Substitutions in a nanobody modelled against a Microvirga DUF6894 protein

The starting design was a 120-residue nanobody (VHH) that sat across a helix and neighbouring strands of its target, a DUF6894 domain-containing protein from Microvirga. Nothing was tested at the bench: all structures and effects on binding were computed.

Target sequence: MVRYYFGIYEGSELVPDEEGSEFDSPEAAVHGAARAAAEIGTSQLVKGDLRDVVIEVRDERRQRVFTVTASMTIERHTPLSLVPHP

Starting design: QVQLQESGGGLVQPGGSLRLSCAASGSTFSDSSFGWYRQAPGKQREQVATIGIFYLRLYADSVKGRFTISRDNAKNTVYLQMNSLKPEDTAVYYCNAFDLYEGGGFSDSWGQGTQVTVSS

Predicted structure:
């Protein structure tokens, strides 16, 4: 078990994780961060919030080992205008 | 299906504090993300604060430093501590639970809301 710390960005500001969580491997930590990012991102998307979800994963030495980003977009298509003929 | 019951709303003076509670029942609380959203008359519902799995917390800029979201997995309860309240915080506050399932399905559950009024 290795402890990892999941920080989340609010704009350019990192909100650090003071507690951390234990994982069996770096791959498990990345999957946990990806799960969290997907959950936050999907929740935001269905509510019309398109902010990126950016989670920074640090190891026990507080060194950055992964960054997970979930990005969402909504593309609005405008119908063709009707132009009356004089 | 998760059922949500808010409590703790009321009338408070500017600068005052309130603590909202959201009791969750139904599926697995620890696997869910939770949030508080608010809607003032004539405005769209907006995010106030969310708390995810692994206790990842996000706040709206307008409440950052004044509001704190927390969760108690043993009591299946989410809290919003609201300090330094302003008239602009007046709204109906809704608890939200979000579950993302394996395979990509999801559920998005809402409480009925609790009124918070900040007025002298």
């Amino acid at each position: 078990m290795v402890r990892y710390y999941f920080g989340i960005y609010e704009g350019s500001e990192l909100v650090p994780d003071e507690e951390g969580s234990e994982f069996d491997s770096p791959e498990a930590a990345v999957h946990g961060a990806a799960r969290a990012a997907a959950e936050i991102g999907t929740s935001q998307l269905v509510k019309g919030d398109l902010r990126d979800v950016v989670i920074e994963v640090r190891d026990e030495r507080r060194q950055r080992v992964f960054t997970v980003t979930a990005s969402m977009t909504i593309e609005r298509h405008t119908p063709l205008s009707l132009v009356p003929h004089p | 299906q998760v059922q949500l019951q808010e409590s703790g709303g009321g009338l408070v003076q500017p600068g005052g504090s309130l603590r909202l509670s959201c009791a969750a029942s139904g599926s697995t609380f620890s696997d869910s993300s939770f949030g508080w959203y608010r809607q003032a008359p004539g405005k769209q519902r907006e995010q106030v604060a969310t708390i995810g799995i692994f206790y990842l917390r996000l706040y709206a800029d307008s409440v950052k430093g004044r509001f704190t979201i927390s969760r108690d997995n043993a009591k299946n309860t989410v809290y919003l501590q609201m300090n330094s309240l302003k008239p602009e915080d007046t709204a109906v506050y809704y608890c939200n639970a979000f579950d993302l399932y394996e395979g990509g399905g999801f559920s998005d559950s809402w409480g009925q809301g609790t009124q918070v009024t900040v007025s002298s």

Residues are numbered sequentially along each chain, not by an antibody scheme. In the binder's CDR2, Ile53 rested on target Arg35 and Ala36, Phe54 lay against target Phe6, Phe23, Gly32 and Ala36, and Leu56 met target Phe6, Ile8, Ile40 and Ile55. CDR3 followed the helix, with Leu100 on target Ala38 and Glu39, Phe98 on Glu39, Thr42 and Ser43, and Phe106 on Val46. Binder Tyr37, Asn96, Asp108 and Trp110 surrounded target Lys47. Each mutant was made from, and compared with, the incumbent, the best design up to that point.

In this binder, I53R, L58D, L100Y and F106Y together were predicted to reduce binding sharply. The mutant could not be placed reliably on the target, so its contacts were unknown. I53R and L58D put charges where aliphatic side chains had touched target Ala36 and Ile8, and Asp58 could also have been repelled by target Glu10. The tyrosines added bulk along the helix. Any of these changes might have contributed.

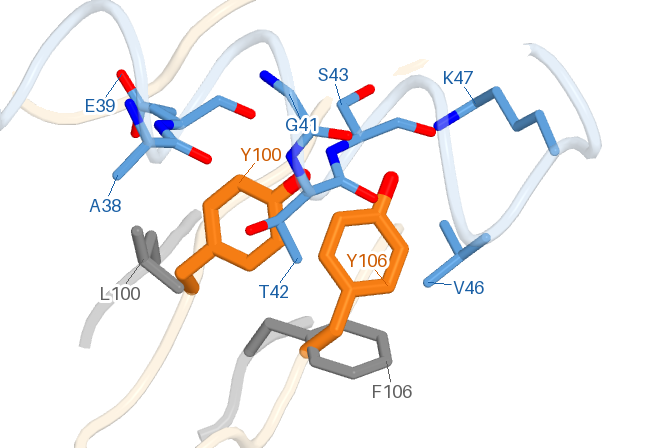
L100Y and F106Y laid onto the incumbent's pose near target Ala38, Glu39, Thr42 and Val46, with old side chains in gray, new ones in orange and target residues in blue. Throughout, dashed lines are the polar contacts of just the one model drawn; the discussion ignores those that don't recur across predictions.

Variant F106M behaved in the model as a severely compromised binder. The ring of Phe106 in CDR3 had covered target Val46, whereas the methionine mutant found no dependable position on the target. Methionine is also hydrophobic, but it is narrow and flexible, which suggested that this position needed the shape or rigidity of a ring.

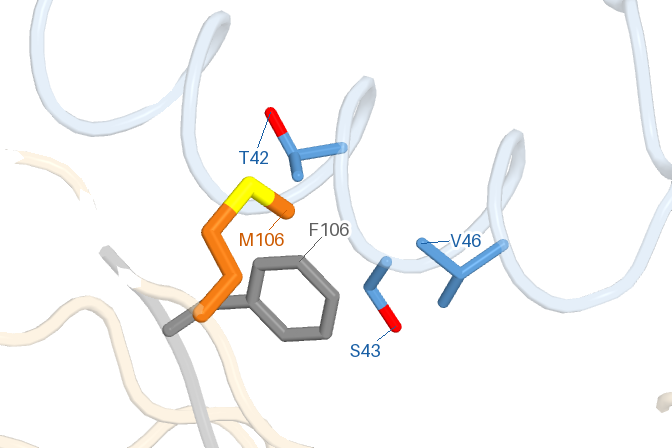
F106M overlaid on the incumbent's pose beside target Thr42, Ser43 and Val46.

Per the model, binding after Y55N moved upward, and this mutant became the incumbent. Tyr55 in CDR2 had made no consistent contact, while Asn55 formed a hydrogen bond with Glu19 in a target loop. A short amide may have suited this acidic neighbour better than a large, unengaged ring. Elsewhere, binder Leu100 gained contact with target Thr42, although binder Asp99 came close to the similarly charged target Glu39.

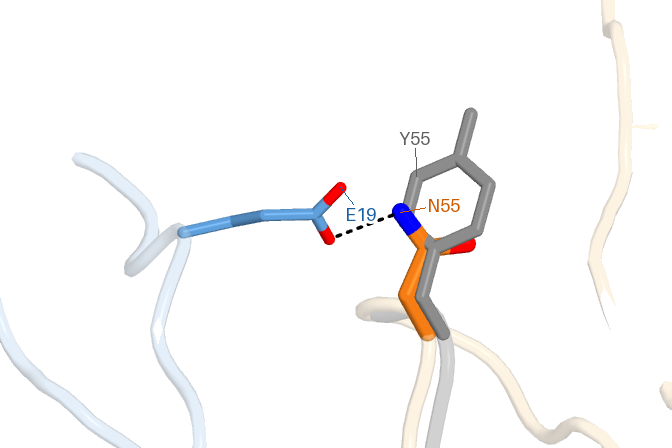
Y55N with target Glu19.

Within the binder, the F106P change greatly decreased predicted affinity, and the complex was too uncertain to interpret. Proline removed the aromatic surface that had lain on target Val46. It also constrains the backbone and lacks an amide hydrogen, so it may have distorted CDR3 as well.

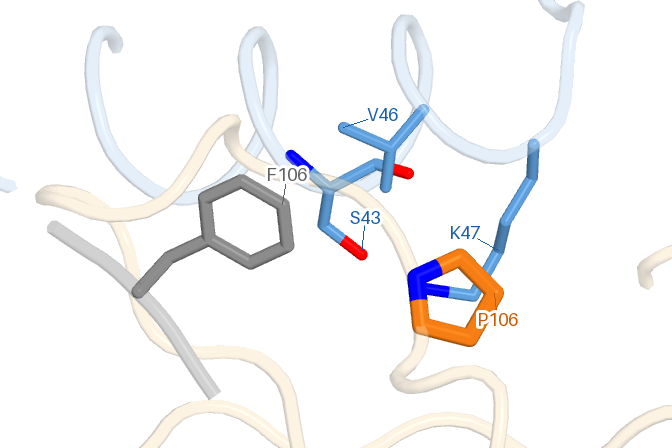
F106P superimposed on the incumbent's pose near target Ser43, Val46 and Lys47.

The mutant carrying S32K, I53K, F54H and L100Y was predicted to underperform the incumbent by a wide margin. No reliable arrangement emerged. Ser32 in CDR1 had only grazed target Glu39, but the other residues had been well engaged. Lys53 would have brought positive charge near target Arg35, and His54 a smaller, more polar ring to target Phe6 and Phe23. Tyr100 replaced a leucine fitted closely to the helix. Their separate effects could not be resolved.

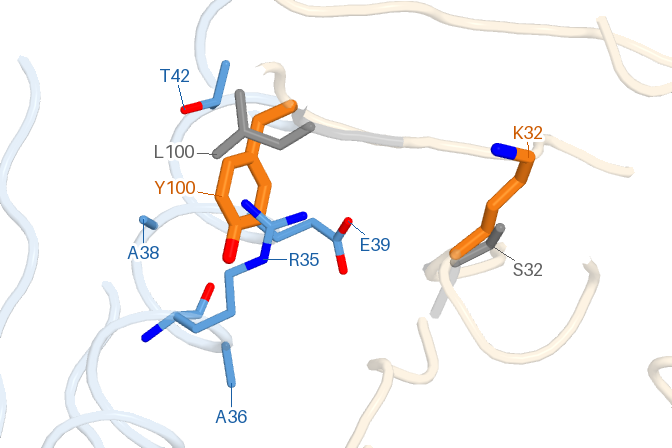
L100Y and S32K placed on the incumbent's pose, with target Arg35, Ala36, Ala38, Glu39 and Thr42.

In this binder, F106Y alone did not appreciably alter predicted binding and was not retained. Tyr106 covered target Val46 as phenylalanine had. Set beside the methionine and proline results, this supported a preference for an aromatic ring, with room for a hydroxyl. It also made F106Y an unlikely sole cause of the first mutant's loss.

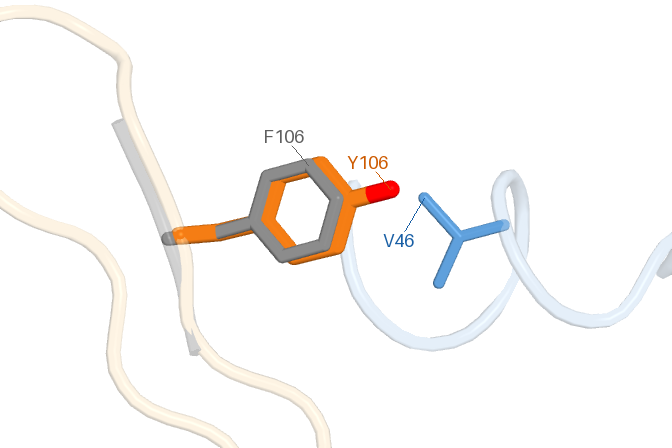
F106Y against target Val46.

Variant G105I was computed to be about equivalent to the incumbent and was set aside. Neither glycine nor isoleucine at this CDR3 position held a contact with the target. Other contacts shifted: binder Phe98 gained target Ile40, and Phe106 gained Thr42 and Ser43. Meanwhile binder Phe98 and Leu100 lost target Thr42, and Ser33 lost its packing against Glu39. These gains and losses may have cancelled.

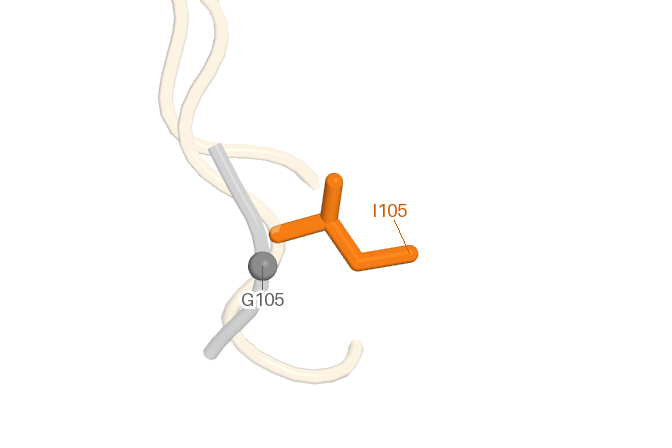
G105I, with no target residue near enough to be drawn.

Modelled binding after D31E moved neither up nor down, leaving the incumbent in place. Asp31 in CDR1 had skimmed target Glu39, and the longer Glu31 skimmed both Arg35 and Glu39. The extra reach produced no salt bridge, consistent with a peripheral position.

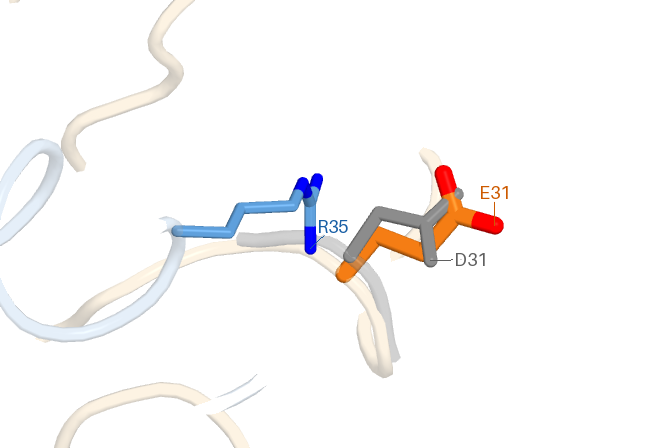
D31E near target Arg35.

The combination of S32N, I53D, F98Q and L100K markedly decreased the binder's predicted affinity and left its placement unresolved. Apart from the marginal Ser32, each replaced residue had laid a hydrophobic side chain on the target helix. Asp53 and Lys100 might in principle have paired with target Arg35 and Glu39, but the result suggested that such pairing could not make up for the lost nonpolar surface. No single substitution could be held responsible.

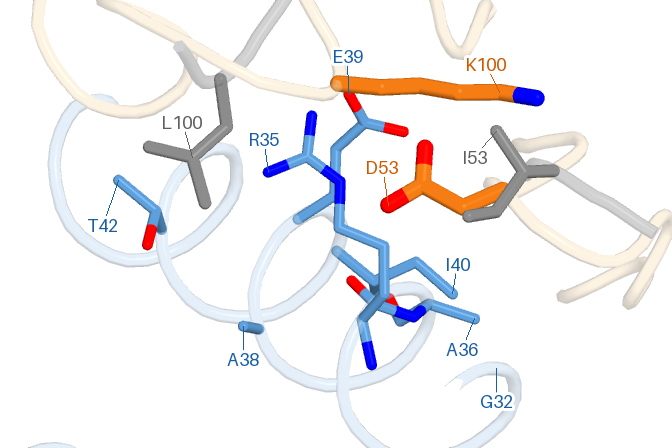
L100K and I53D laid onto the incumbent's pose along target Arg35, Ala36, Ala38, Glu39 and Thr42.

The mutant carrying T28D, I53Q, E102D and D108E roughly matched the incumbent in predicted binding and was not adopted. Position 28 stayed out of contact, and Glu108 preserved the salt bridge to target Lys47. Gln53 only brushed target Arg35, Ala36 and Glu39, a looser fit than isoleucine's, while binder Phe54 regained contact with Ala36. In CDR3, Asp102 formed a salt bridge with target Arg35 that Glu102 had not made. This new pairing may have offset the weaker packing at position 53.

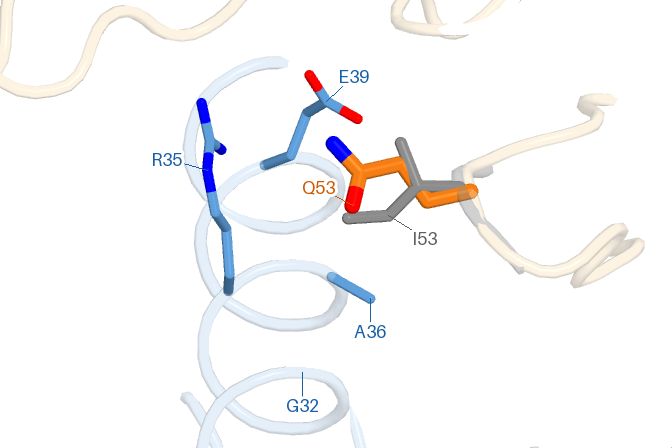
I53Q beside target Gly32, Arg35, Ala36 and Glu39.

In this binder, F98W was predicted to reduce binding. Trp98 kept the contacts with target Glu39, Thr42 and Ser43, reached Val46, and formed hydrogen bonds with Thr42 and the Glu39 backbone. However, binder Phe106 lost its contact with target Val46, and Ser33 its packing against Glu39. The larger indole appeared to have displaced a useful neighbour, so a better-connected residue did not give a better interface.

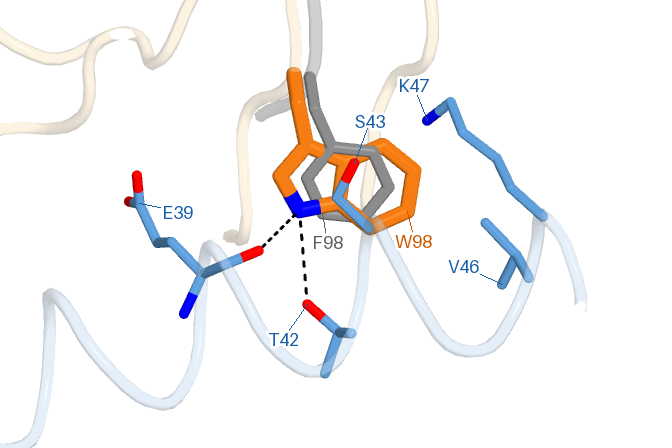
F98W among target Glu39, Thr42, Ser43, Val46 and Lys47.

Variant I53L behaved as an improved binder in the model and became the incumbent, with Y55N retained. Leu53 kept the contacts with target Arg35 and Ala36 and extended to Glu39, while binder Phe54 recovered Ala36. Leucine has the same size as isoleucine but branches farther from the backbone, which probably fitted this part of the helix better. The gain came despite the loss of a salt bridge between binder Lys64 and target Glu13.

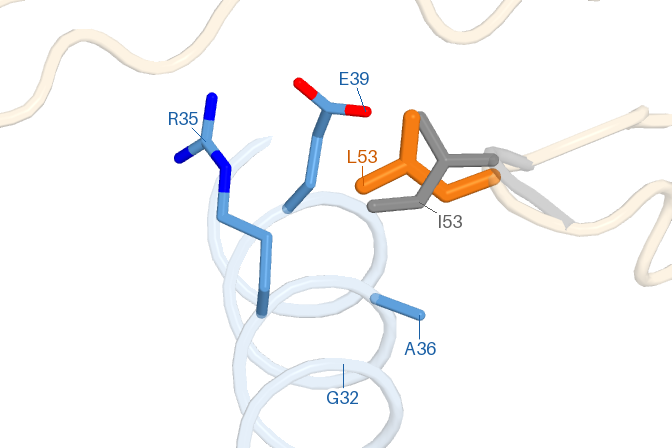
I53L against target Gly32, Arg35, Ala36 and Glu39.

Per the model, binding after R57Y moved downward. Arginine and tyrosine at this CDR2 position both made only glancing contact with target Ile8, Glu10 and Val15, and the salt bridge from binder Lys64 to target Glu13 returned. The contacts did not explain the decline, although a positive charge may have been useful near these acidic strands.

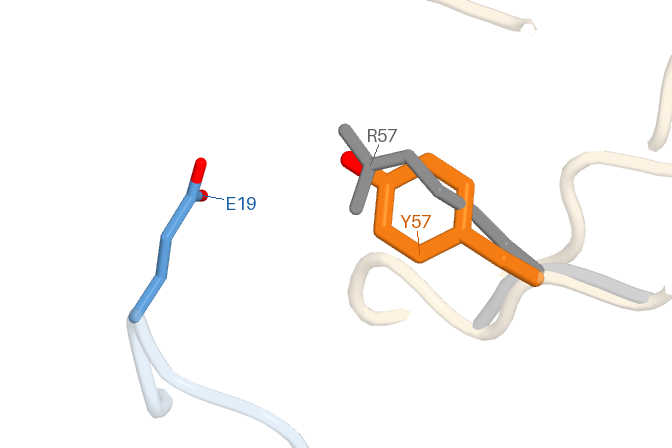
R57Y with target Glu19.

Within the binder, the joint change of L53I, F54R, L56I and F98L steeply decreased predicted affinity, and the model settled on no trustworthy complex. L53I reversed the previous gain, L56I altered branching against the target's strands, and F98L removed a ring from the helix face. F54R was chemically the most drastic, putting a charge against target Phe6 and Phe23, but it was not tested alone.

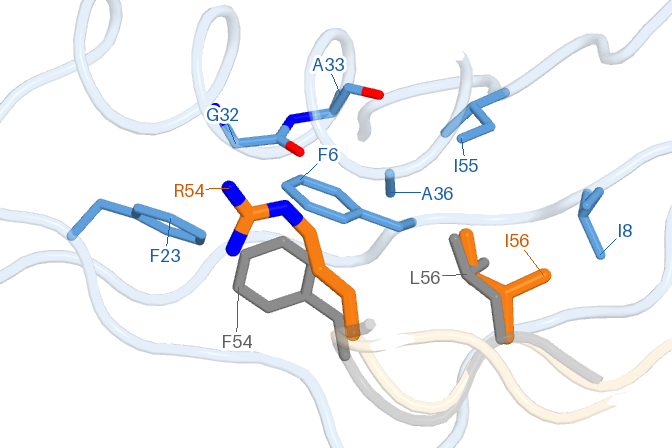
F54R and L56I overlaid on the incumbent's pose near target Phe6, Ile8, Phe23, Ala36 and Ile55.

The mutant carrying N55Q, Y59V, L100A and D108T fell far short of the incumbent in predicted binding and could not be positioned with confidence. Ala100 gave up most of the side chain that had covered target Ala38, Glu39 and Thr42, and Thr108 could not form a salt bridge with target Lys47. These seemed the likelier causes, since in this incumbent Asn55 only grazed target Glu19 and Tyr59 bonded to target Glu10 through its backbone.

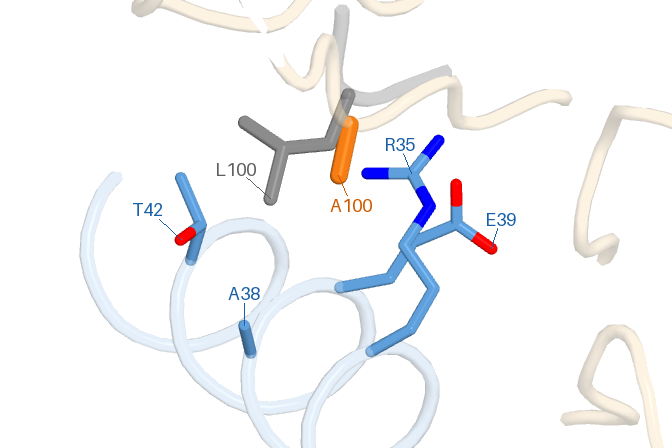
L100A superimposed on the incumbent's pose beside target Arg35, Ala38, Glu39 and Thr42.

In this binder, L56I, Y101D, E102D and F106Y together were predicted to boost binding, and the mutant became the incumbent. Ile56 kept leucine's contacts with target Phe6, Ile8 and Ile55. Residues 101 and 102 had been unengaged, but Asp101 now lightly touched target Arg35 and Asp102 formed a salt bridge with it. Tyr106 spread over target Thr42, Ser43 and Val46 and hydrogen-bonded to Lys47. Binder Lys64 regained target Glu13, while packing was lost between binder Ser33 and target Glu39, Phe54 and Ala36, and Phe98 and Thr42. F106Y had been neutral alone and E102D had appeared in a neutral mutant, so the gain could be assigned only to the combination.

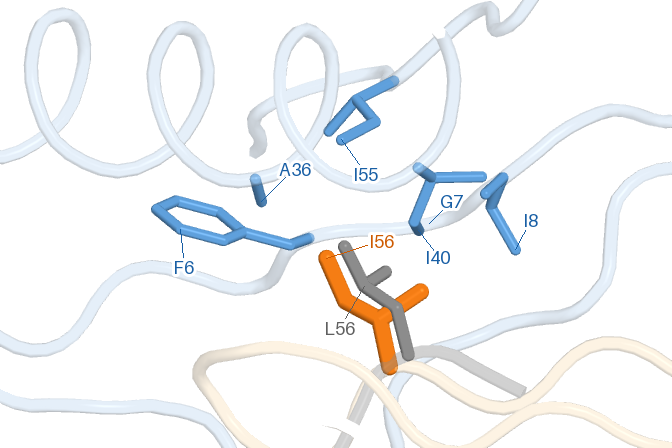
L56I among target Phe6, Ile8, Ala36, Ile40 and Ile55.

This mutant was the best overall and was predicted to bind far better than the starting design, although its interface was modelled with only moderate confidence. It carried I53L, Y55N, L56I, Y101D, E102D and F106Y.

Final design: QVQLQESGGGLVQPGGSLRLSCAASGSTFSDSSFGWYRQAPGKQREQVATIGLFNIRLYADSVKGRFTISRDNAKNTVYLQMNSLKPEDTAVYYCNAFDLDDGGGYSDSWGQGTQVTVSS

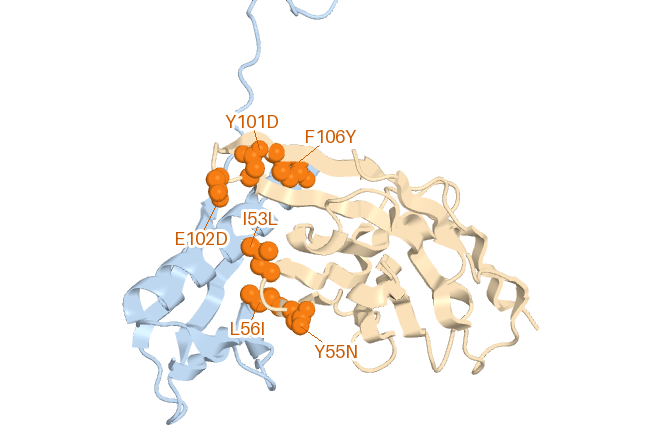
The whole final complex, with the target in pale blue, the binder in pale orange and the side chains that differ from the start as orange spheres.

For this target, the predictions favored a hydrophobic CDR2, with leucine at binder position 53 against the helix, and Phe54 and leucine or isoleucine at 56 against the patch around target Phe6. Asparagine was preferred to tyrosine at 55, and arginine to tyrosine at 57. Along the helix, they favored phenylalanine over tryptophan at 98 and an aromatic ring at 106 over target Val46. The best design also kept Leu100 and matched the target's basic residues with acids, Asp102 at Arg35 and Asp108 at Lys47. The changes to avoid were methionine or proline at 106 and, on the less direct evidence of combined mutants, charged or polar replacements for several hydrophobic contact residues at once, or any replacement of Phe54 or Leu100.